A nanobody against a Shinella DUF982 domain-containing protein

Target, a DUF982 domain-containing protein from Shinella (possibly one domain of it): MPTTHWNRKLGILLPGALRPRFIEDIGNAMYVLAELWPVTYGKAYQRALAFCARALEGRGSAVRARLAFIAAAREARVQIVS

Starting nanobody (VHH, 121 residues): DVQLQESGGGSVQAGGSLTLSCTASGLTGRILLSGWYRQAPGKERELIATIFVAGYIHYKDSVQGRFIITRDNTGDNTKSTVTLQMNRLKPEDTAVYYCNTLVGGTYERTWGQGTRVTVSS

Backbone model:
Amino acid sequence: MPTTHWNRKLGILLPGALRPRFIEDIGNAMYVLAELWPVTYGKAYQRALAFCARALEGRGSAVRARLAFIAAAREARVQIVS
Amino acid sequence: DVQLQESGGGSVQAGGSLTLSCTASGLTGRILLSGWYRQAPGKERELIATIFVAGYIHYKDSVQGRFIITRDNTGDNTKSTVTLQMNRLKPEDTAVYYCNTLVGGTYERTWGQGTRVTVSS
């Protein structure tokens, strides 16, 4: 069963945002990384892009994409609010 | 080095259509996303459409339903073409349009030089 959704949504508070954004769709996660993220560099950032891309292509794990996204948030000091 | 070339800009009357093209060459890896941005005189550059790997697409609300982004996957691994079909153009769509791509491996973003679109009322 291919999946591009996480079983539990992930809440983040982007810099300058007044309210959290909740993410459960890996396509939306990739959009957030590519267009709304506070940095465009970092090893965890690059891994998050790679794992989200693999999951969207049906070549990877939604769980691994979620974990990579969380690591990228920690790297960029983006608050996770769950 | 990845290089992007935009084409297809020009002048058109309101209600008309234009098709922009962006050809990427010198690719060193898989394209993770390609996007179209625009910058109107005196304004900041804004994202209007993005196409990601596996065909996921995001549009800015102001162009949703009027603009269509597509990617041509018929080329070899060293080239890729992304198009933006712009329909029902309005004077507020007047801007320089830039394409942008993000390539895996290096994770570098590359920008084109821009193509001017003028929509007259």
């Amino acid at each position: 069963m291919p999946t591009t959704h996480w079983n539990r949504k992930l809440g983040i508070l982007l810099p300058g945002a007044l309210r959290p954004r909740f993410i459960e769709d890996i396509g939306n996660a990739m959009y957030v990384l590519a267009e709304l993220w506070p940095v465009t560099y970092g090893k965890a950032y690059q891994r998050a892009l790679a794992f989200c891309a693999r999951a969207l292509e049906g070549r990877g794990s939604a769980v691994r994409a979620r974990l990579a996204f969380i690591a990228a948030a920690r790297e960029a000091r983006v608050q996770i609010v769950s | 080095d990845v290089q992007l070339q935009e084409s297809g800009g020009g002048s058109v009357q309101a209600g008309g259509s234009l098709t922009l093209s962006c050809t990427a060459s010198g690719l060193t890896g898989r394209i993770l996303l390609s996007g179209w941005y625009r910058q109107a005189p005196g304004k900041e550059r804004e994202l209007i459409a993005t196409i990601f790997v596996a065909g996921y697409i995001h549009y800015k609300d102001s162009v949703q339903g009027r603009f269509i982004i597509t990617r041509d996957n018929t080329g070899d691994n060293t080239k890729s073409t992304v198009t933006l079909q712009m329909n029902r153009l309005k004077p507020e769509d007047t801007a320089v349009y830039y394409c942008n791509t993000l390539v895996g491996g290096t994770y570098e973003r590359t920008w084109g030089q821009g193509t001017r679109v003028t929509v007259s009322s």

The site is mostly helical, comprising target residues Gly27, Asn28, Met30, Tyr31, Ala34, Glu35, Gln46, Leu49, Ala50, Ala53, Leu56 and Glu57, with Asp25 and Arg59 in loops. All structures and outcomes here are computed, and none has been measured.

Numbering is sequential along each chain, not by an antibody scheme. Mutations are always in the nanobody, and each variant is compared with the parent sequence, the best design so far.

(1) Leu32→Ile/Val53→Asp/Tyr56→Ser is predicted to be severely damaging. In the parent, CDR1 Leu32 only grazes the target, while in CDR2 Val53 rests against target Met30, Ala53 and Glu57, and Tyr56 covers target Gly27. The variant has no reliable pose. An aspartate beside the target's glutamate and the loss of an aromatic ring are both plausible causes.

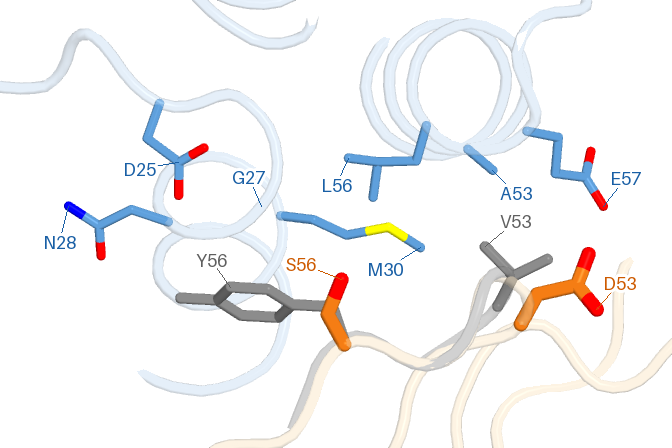
Val53→Asp and Tyr56→Ser laid onto the parent's pose near target Gly27, Met30, Ala53 and Glu57, with old side chains gray, new ones orange and target residues blue. In every panel, a dashed line is a polar contact in that particular model; the text goes by what most predictions agree on, which may be fewer bonds.

(2) Leu33→Pro/Val53→Lys/Tyr56→Trp is predicted to impair binding greatly. CDR1 Leu33 originally brushes target Ala34 and Glu35, but the variant cannot be placed with confidence. Proline may distort the loop, or lysine may fit the valine's site poorly; the three effects cannot be separated.

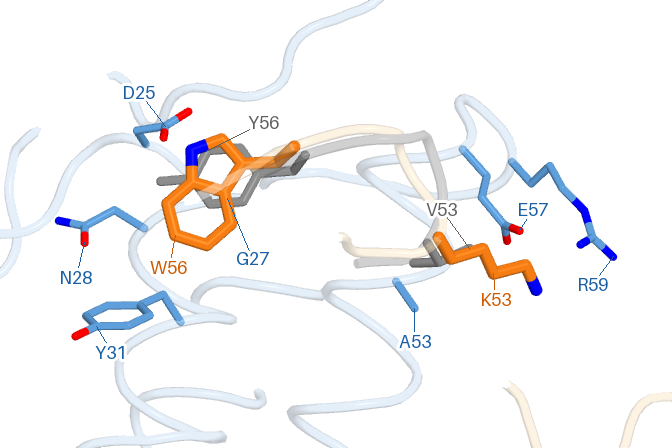
Tyr56→Trp and Val53→Lys laid onto the parent's pose, with target Gly27, Tyr31, Ala53 and Glu57.

(3) Tyr107→Gln is predicted to be damaging. This CDR3 tyrosine lies against target Gln46 and Leu49, and no dependable pose remains without it. A flexible amide is probably a poor substitute for a broad ring against the target leucine.

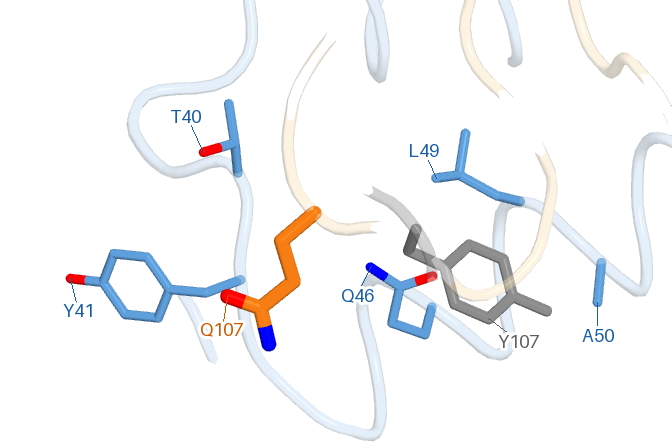
Tyr107→Gln beside target Gln46, Leu49 and Ala50.

(4) With Ala54→Ser, predicted binding is heavily impaired. The CDR2 alanine sits against target Leu56 and Glu57, whereas the serine variant's placement is uncertain. The added hydroxyl may be crowded or lack a hydrogen-bond partner.

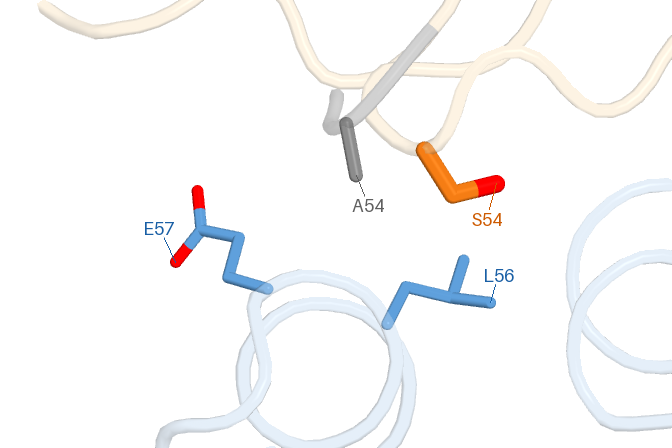
Ala54→Ser beside target Leu56 and Glu57.

(5) Tyr56→Trp is predicted to improve binding. Tyrosine packs only against target Gly27; the larger indole also reaches target Asn28 and Tyr31 and hydrogen-bonds to target Asp25. Nanobody Val53 meanwhile exchanges target Met30 for Leu56. Glycine's lack of a side chain probably leaves room for a wide ring, and the failure of variant 2 now points to its other mutations. This variant becomes the parent sequence.

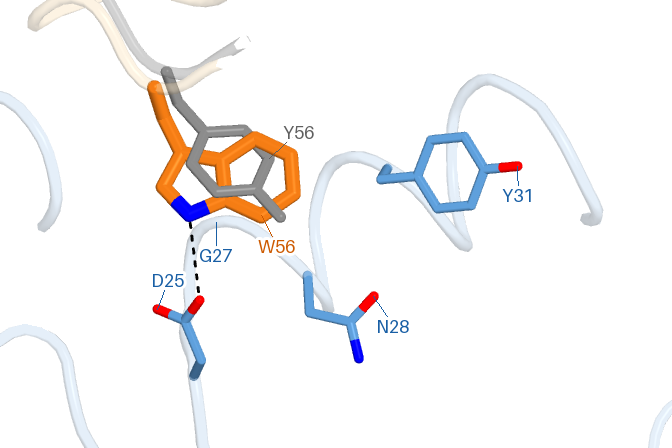
Tyr56→Trp with target Asp25, Gly27, Asn28 and Tyr31.

(6) Leu102→Lys is predicted to be highly damaging. In this parent the CDR3 leucine makes only glancing contact with target Leu49, yet the variant has no settled pose. That contact hardly explains so large an effect, although a charge may be costly on this nonpolar patch.

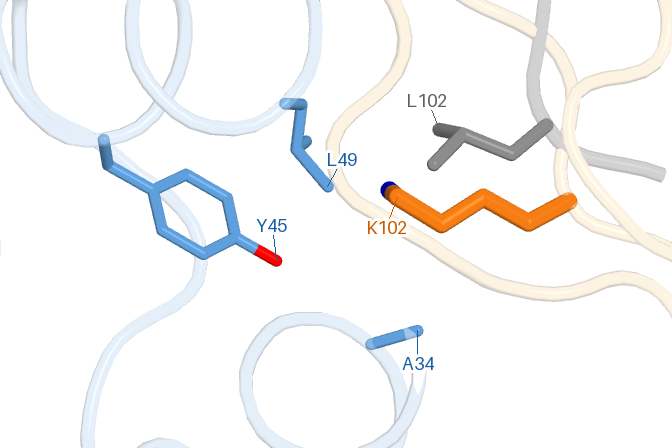
Leu102→Lys near target Ala34, Tyr45 and Leu49.

(7) For Val53→Thr, the prediction is a sharp impairment of binding. Valine nestles against target Ala53, Leu56 and Glu57, and the variant yields no trustworthy pose. Threonine has nearly the same shape, with a hydroxyl replacing a methyl, which suggests that the site needs a nonpolar surface.

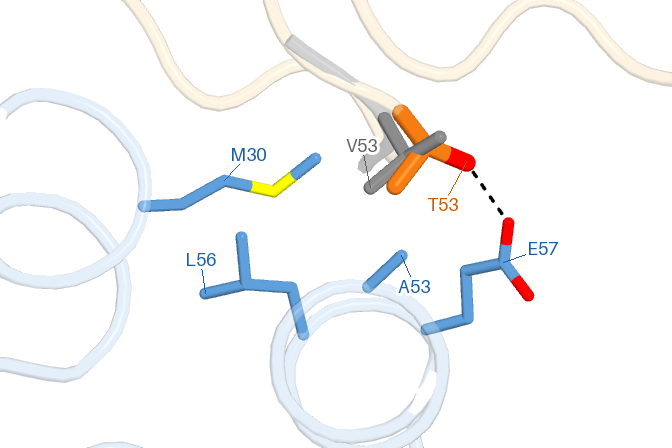
Val53→Thr among target Met30, Ala53, Leu56 and Glu57.

(8) His58→Phe is predicted to impair binding. Both rings pack against target Tyr31 from CDR2, so the contacts do not explain the difference. Histidine's polar nitrogens may matter here.

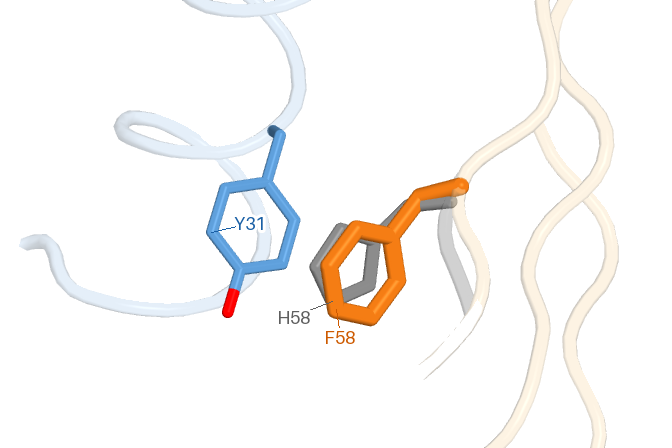
His58→Phe beside target Tyr31.

(9) Tyr107→Thr is predicted to be very damaging. The ring that covers target Gln46 and Leu49 is removed, and the complex is no longer modelled reliably. Short, branched threonine presumably cannot span the same surface.

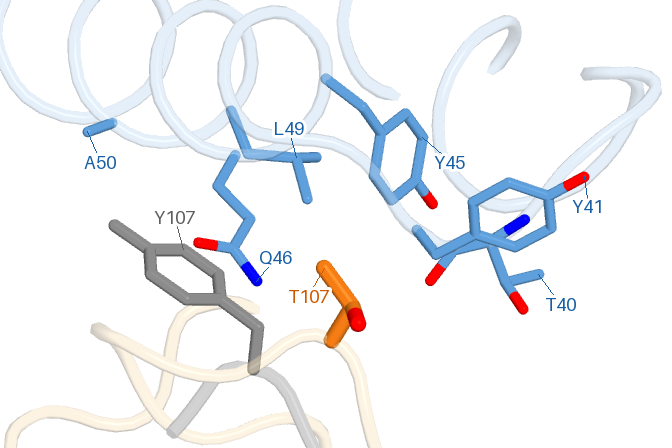
Tyr107→Thr laid onto the parent's pose, with target Gln46, Leu49 and Ala50.

(10) Phe52→Met is predicted to be advantageous. The CDR2 methionine retains phenylalanine's contacts with target Met30 and Tyr31 and adds target Gly27. Nearby, nanobody Leu33 settles against target Ala34, nanobody Thr50 meets target Tyr31, and nanobody Val53 regains target Met30. A slimmer, flexible hydrophobic side chain seems to let the surfaces close together. The mutation joins Trp56 in the parent sequence.

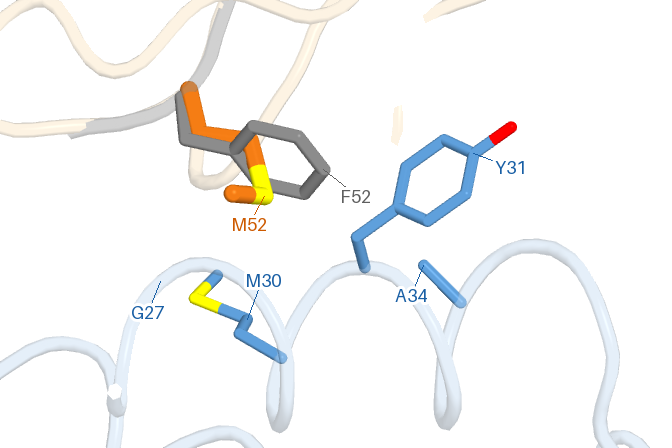
Phe52→Met with target Gly27, Met30, Tyr31 and Ala34.

(11) Arg109→Glu is predicted to impair binding severely. The CDR3 arginine forms a salt bridge with target Glu35 and a hydrogen bond to the backbone of target Ala34. Glutamate can replace neither and would probably repel the target's acid, consistent with the absence of a credible pose.

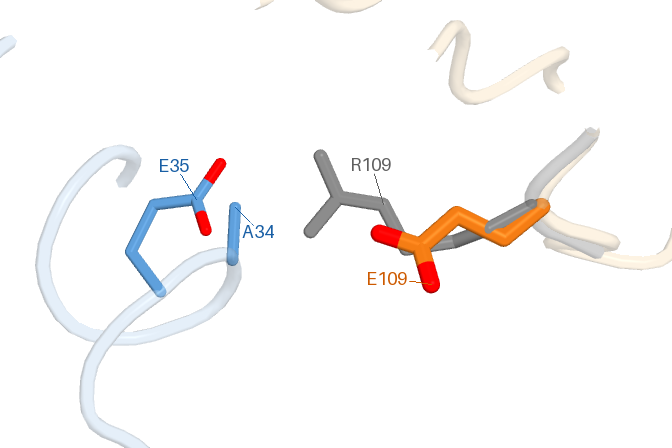
Arg109→Glu laid onto the parent's pose beside target Ala34 and Glu35.

(12) Gly55→Asn/Val103→Leu/Tyr107→Phe is predicted to improve binding. Positions 55 (CDR2) and 103 (CDR3) make no lasting target contact before or after, and Phe107 packs against target Gln46 and Leu49 as tyrosine does. The hydroxyl thus appears dispensable, but the unchanged contacts do not reveal which mutation helps. All three enter the parent sequence.

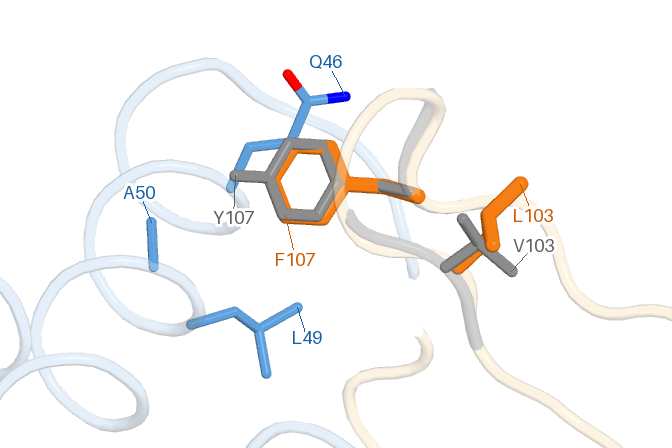
Tyr107→Phe and Val103→Leu, with target Gln46, Leu49 and Ala50.

(13) Val53→Tyr is predicted to be strongly damaging. Tyrosine keeps target Ala53 and Glu57 but loses target Met30 and Leu56. Its nanobody neighbors also disengage, Met52 from target Gly27 and Ala54 from target Leu56. The ring is probably too bulky and pushes CDR2 away, so size appears to matter here alongside polarity.

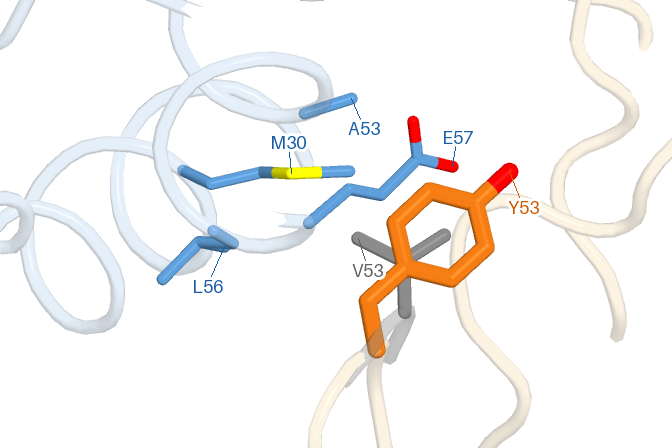
Val53→Tyr among target Met30, Ala53, Leu56 and Glu57.

(14) Leu32→Trp/Leu33→His/His58→Phe is predicted to be damaging. Trp32 extends beyond target Met30 to Leu49, Ala50 and Ala53. His33 keeps target Ala34 and adds a hydrogen bond to target Glu35, against which nanobody Tyr37 now packs. However, nanobody Val53 loses target Met30, and Phe58 lacks the hydrogen bond that His58 makes to target Tyr31 in this parent. Since His58→Phe is unfavorable alone, it may be masking any value in the CDR1 mutations.

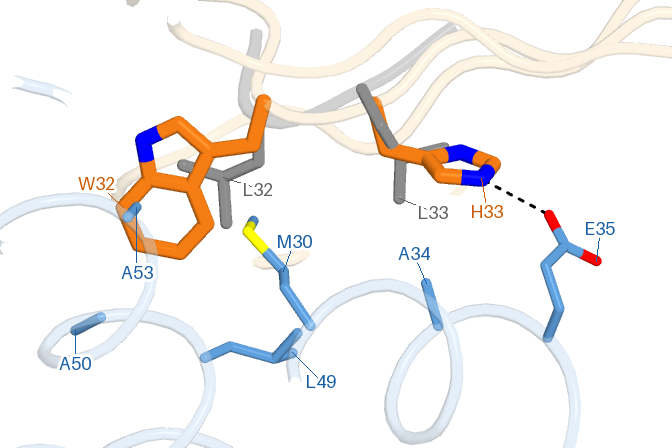
Leu32→Trp and Leu33→His with target Met30, Ala34, Glu35, Leu49, Ala50 and Ala53.

(15) Phe107→Lys is predicted to impair binding greatly. Lysine leaves target Gln46 and Leu49 and merely skims target Thr40. Together with the glutamine and threonine variants, this suggests a need for an aromatic ring.

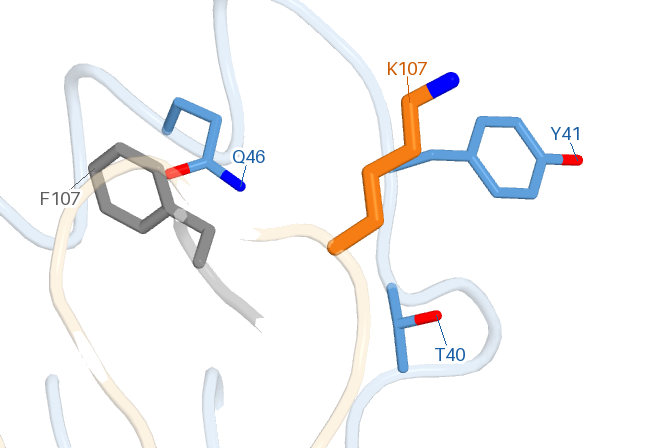
Phe107→Lys near target Thr40, Tyr41 and Gln46, with the parent laid onto the new pose.

(16) For Leu33→Gln/Trp56→Phe/Leu102→Phe, the predicted effect is severely damaging. Gln33 trades packing on target Ala34 for a hydrogen bond to target Glu35, while Phe102 touches target Ala34 as well as Leu49. Phe56 lies against target Asp25 and Gly27 but loses the hydrogen bond and the reach to target Asn28 and Tyr31. Nanobody Met52 also leaves target Gly27. Loss of the indole is a likely contributor, given variant 5, but is not isolated here.

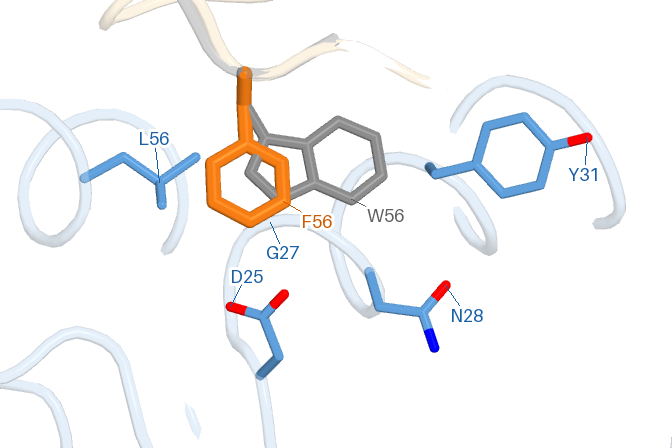
Trp56→Phe with target Asp25, Gly27, Asn28 and Tyr31.

(17) Met52→Phe/Ala54→Pro/His58→Phe is predicted to impair binding heavily. Phe52 keeps target Met30 but exchanges target Gly27 and Tyr31 for Leu56. Pro54 drops alanine's contact with target Leu56, and Phe58 again lacks the hydrogen bond to target Tyr31. The contacts that nanobody Leu33, Thr50 and Val53 gained in variant 10 also disappear, suggesting a poorer fit across CDR1 and CDR2 to which any of the mutations could contribute.

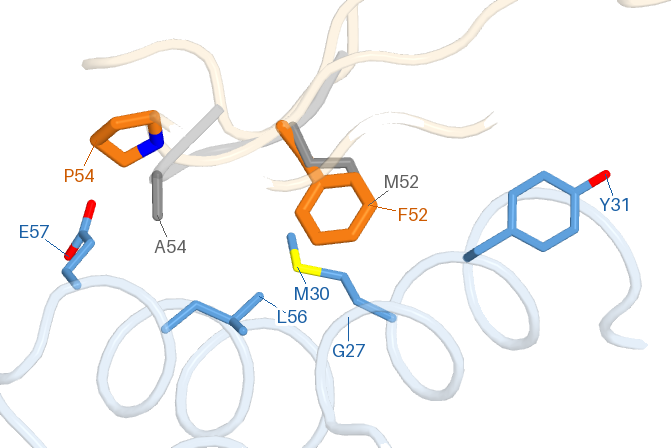
Met52→Phe and Ala54→Pro with target Gly27, Met30, Tyr31, Leu56 and Glu57.

The best design overall is variant 12, which carries Phe52→Met/Gly55→Asn/Tyr56→Trp/Val103→Leu/Tyr107→Phe. It is predicted to bind far better than the starting nanobody, and its interface is modelled with confidence.

Final sequence: DVQLQESGGGSVQAGGSLTLSCTASGLTGRILLSGWYRQAPGKERELIATIMVANWIHYKDSVQGRFIITRDNTGDNTKSTVTLQMNRLKPEDTAVYYCNTLLGGTFERTWGQGTRVTVSS

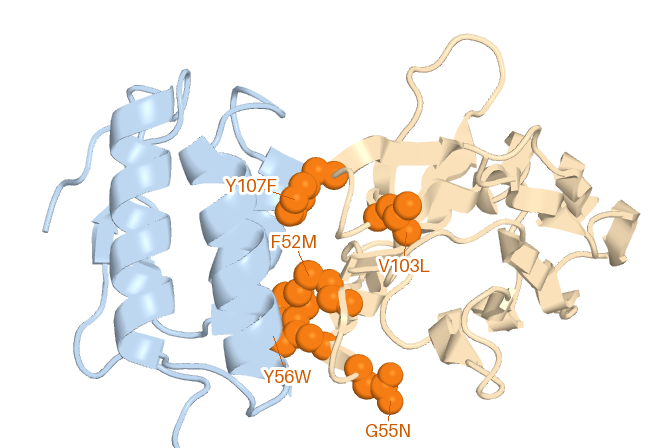
The final complex, with the target pale blue, the nanobody pale orange and side chains that differ from the start as orange spheres.

Against this target, the predictions favor a closely fitted CDR2. This means flexible, hydrophobic Met52 against target Gly27, Met30 and Tyr31, with small, nonpolar Val53 and Ala54 toward target Leu56. Trp56 supplies a broad ring and a hydrogen bond to target Asp25, and His58 a polar ring beside target Tyr31. In CDR3, they favor nonpolar Leu102 and an aromatic residue at 107 over target Leu49, with positively charged Arg109 facing target Glu35. The nanobody's Arg30 salt bridge to target Glu57 and its framework contacts through Tyr37 and Leu47 persist but are untested.

The predictions disfavor polar or bulky residues at nanobody position 53, serine at 54, phenylalanine at 58, lysine at 102, loss of the ring at 107 and charge reversal at 109. Added contacts alone do not ensure better predicted binding when the CDR2 fit is disturbed.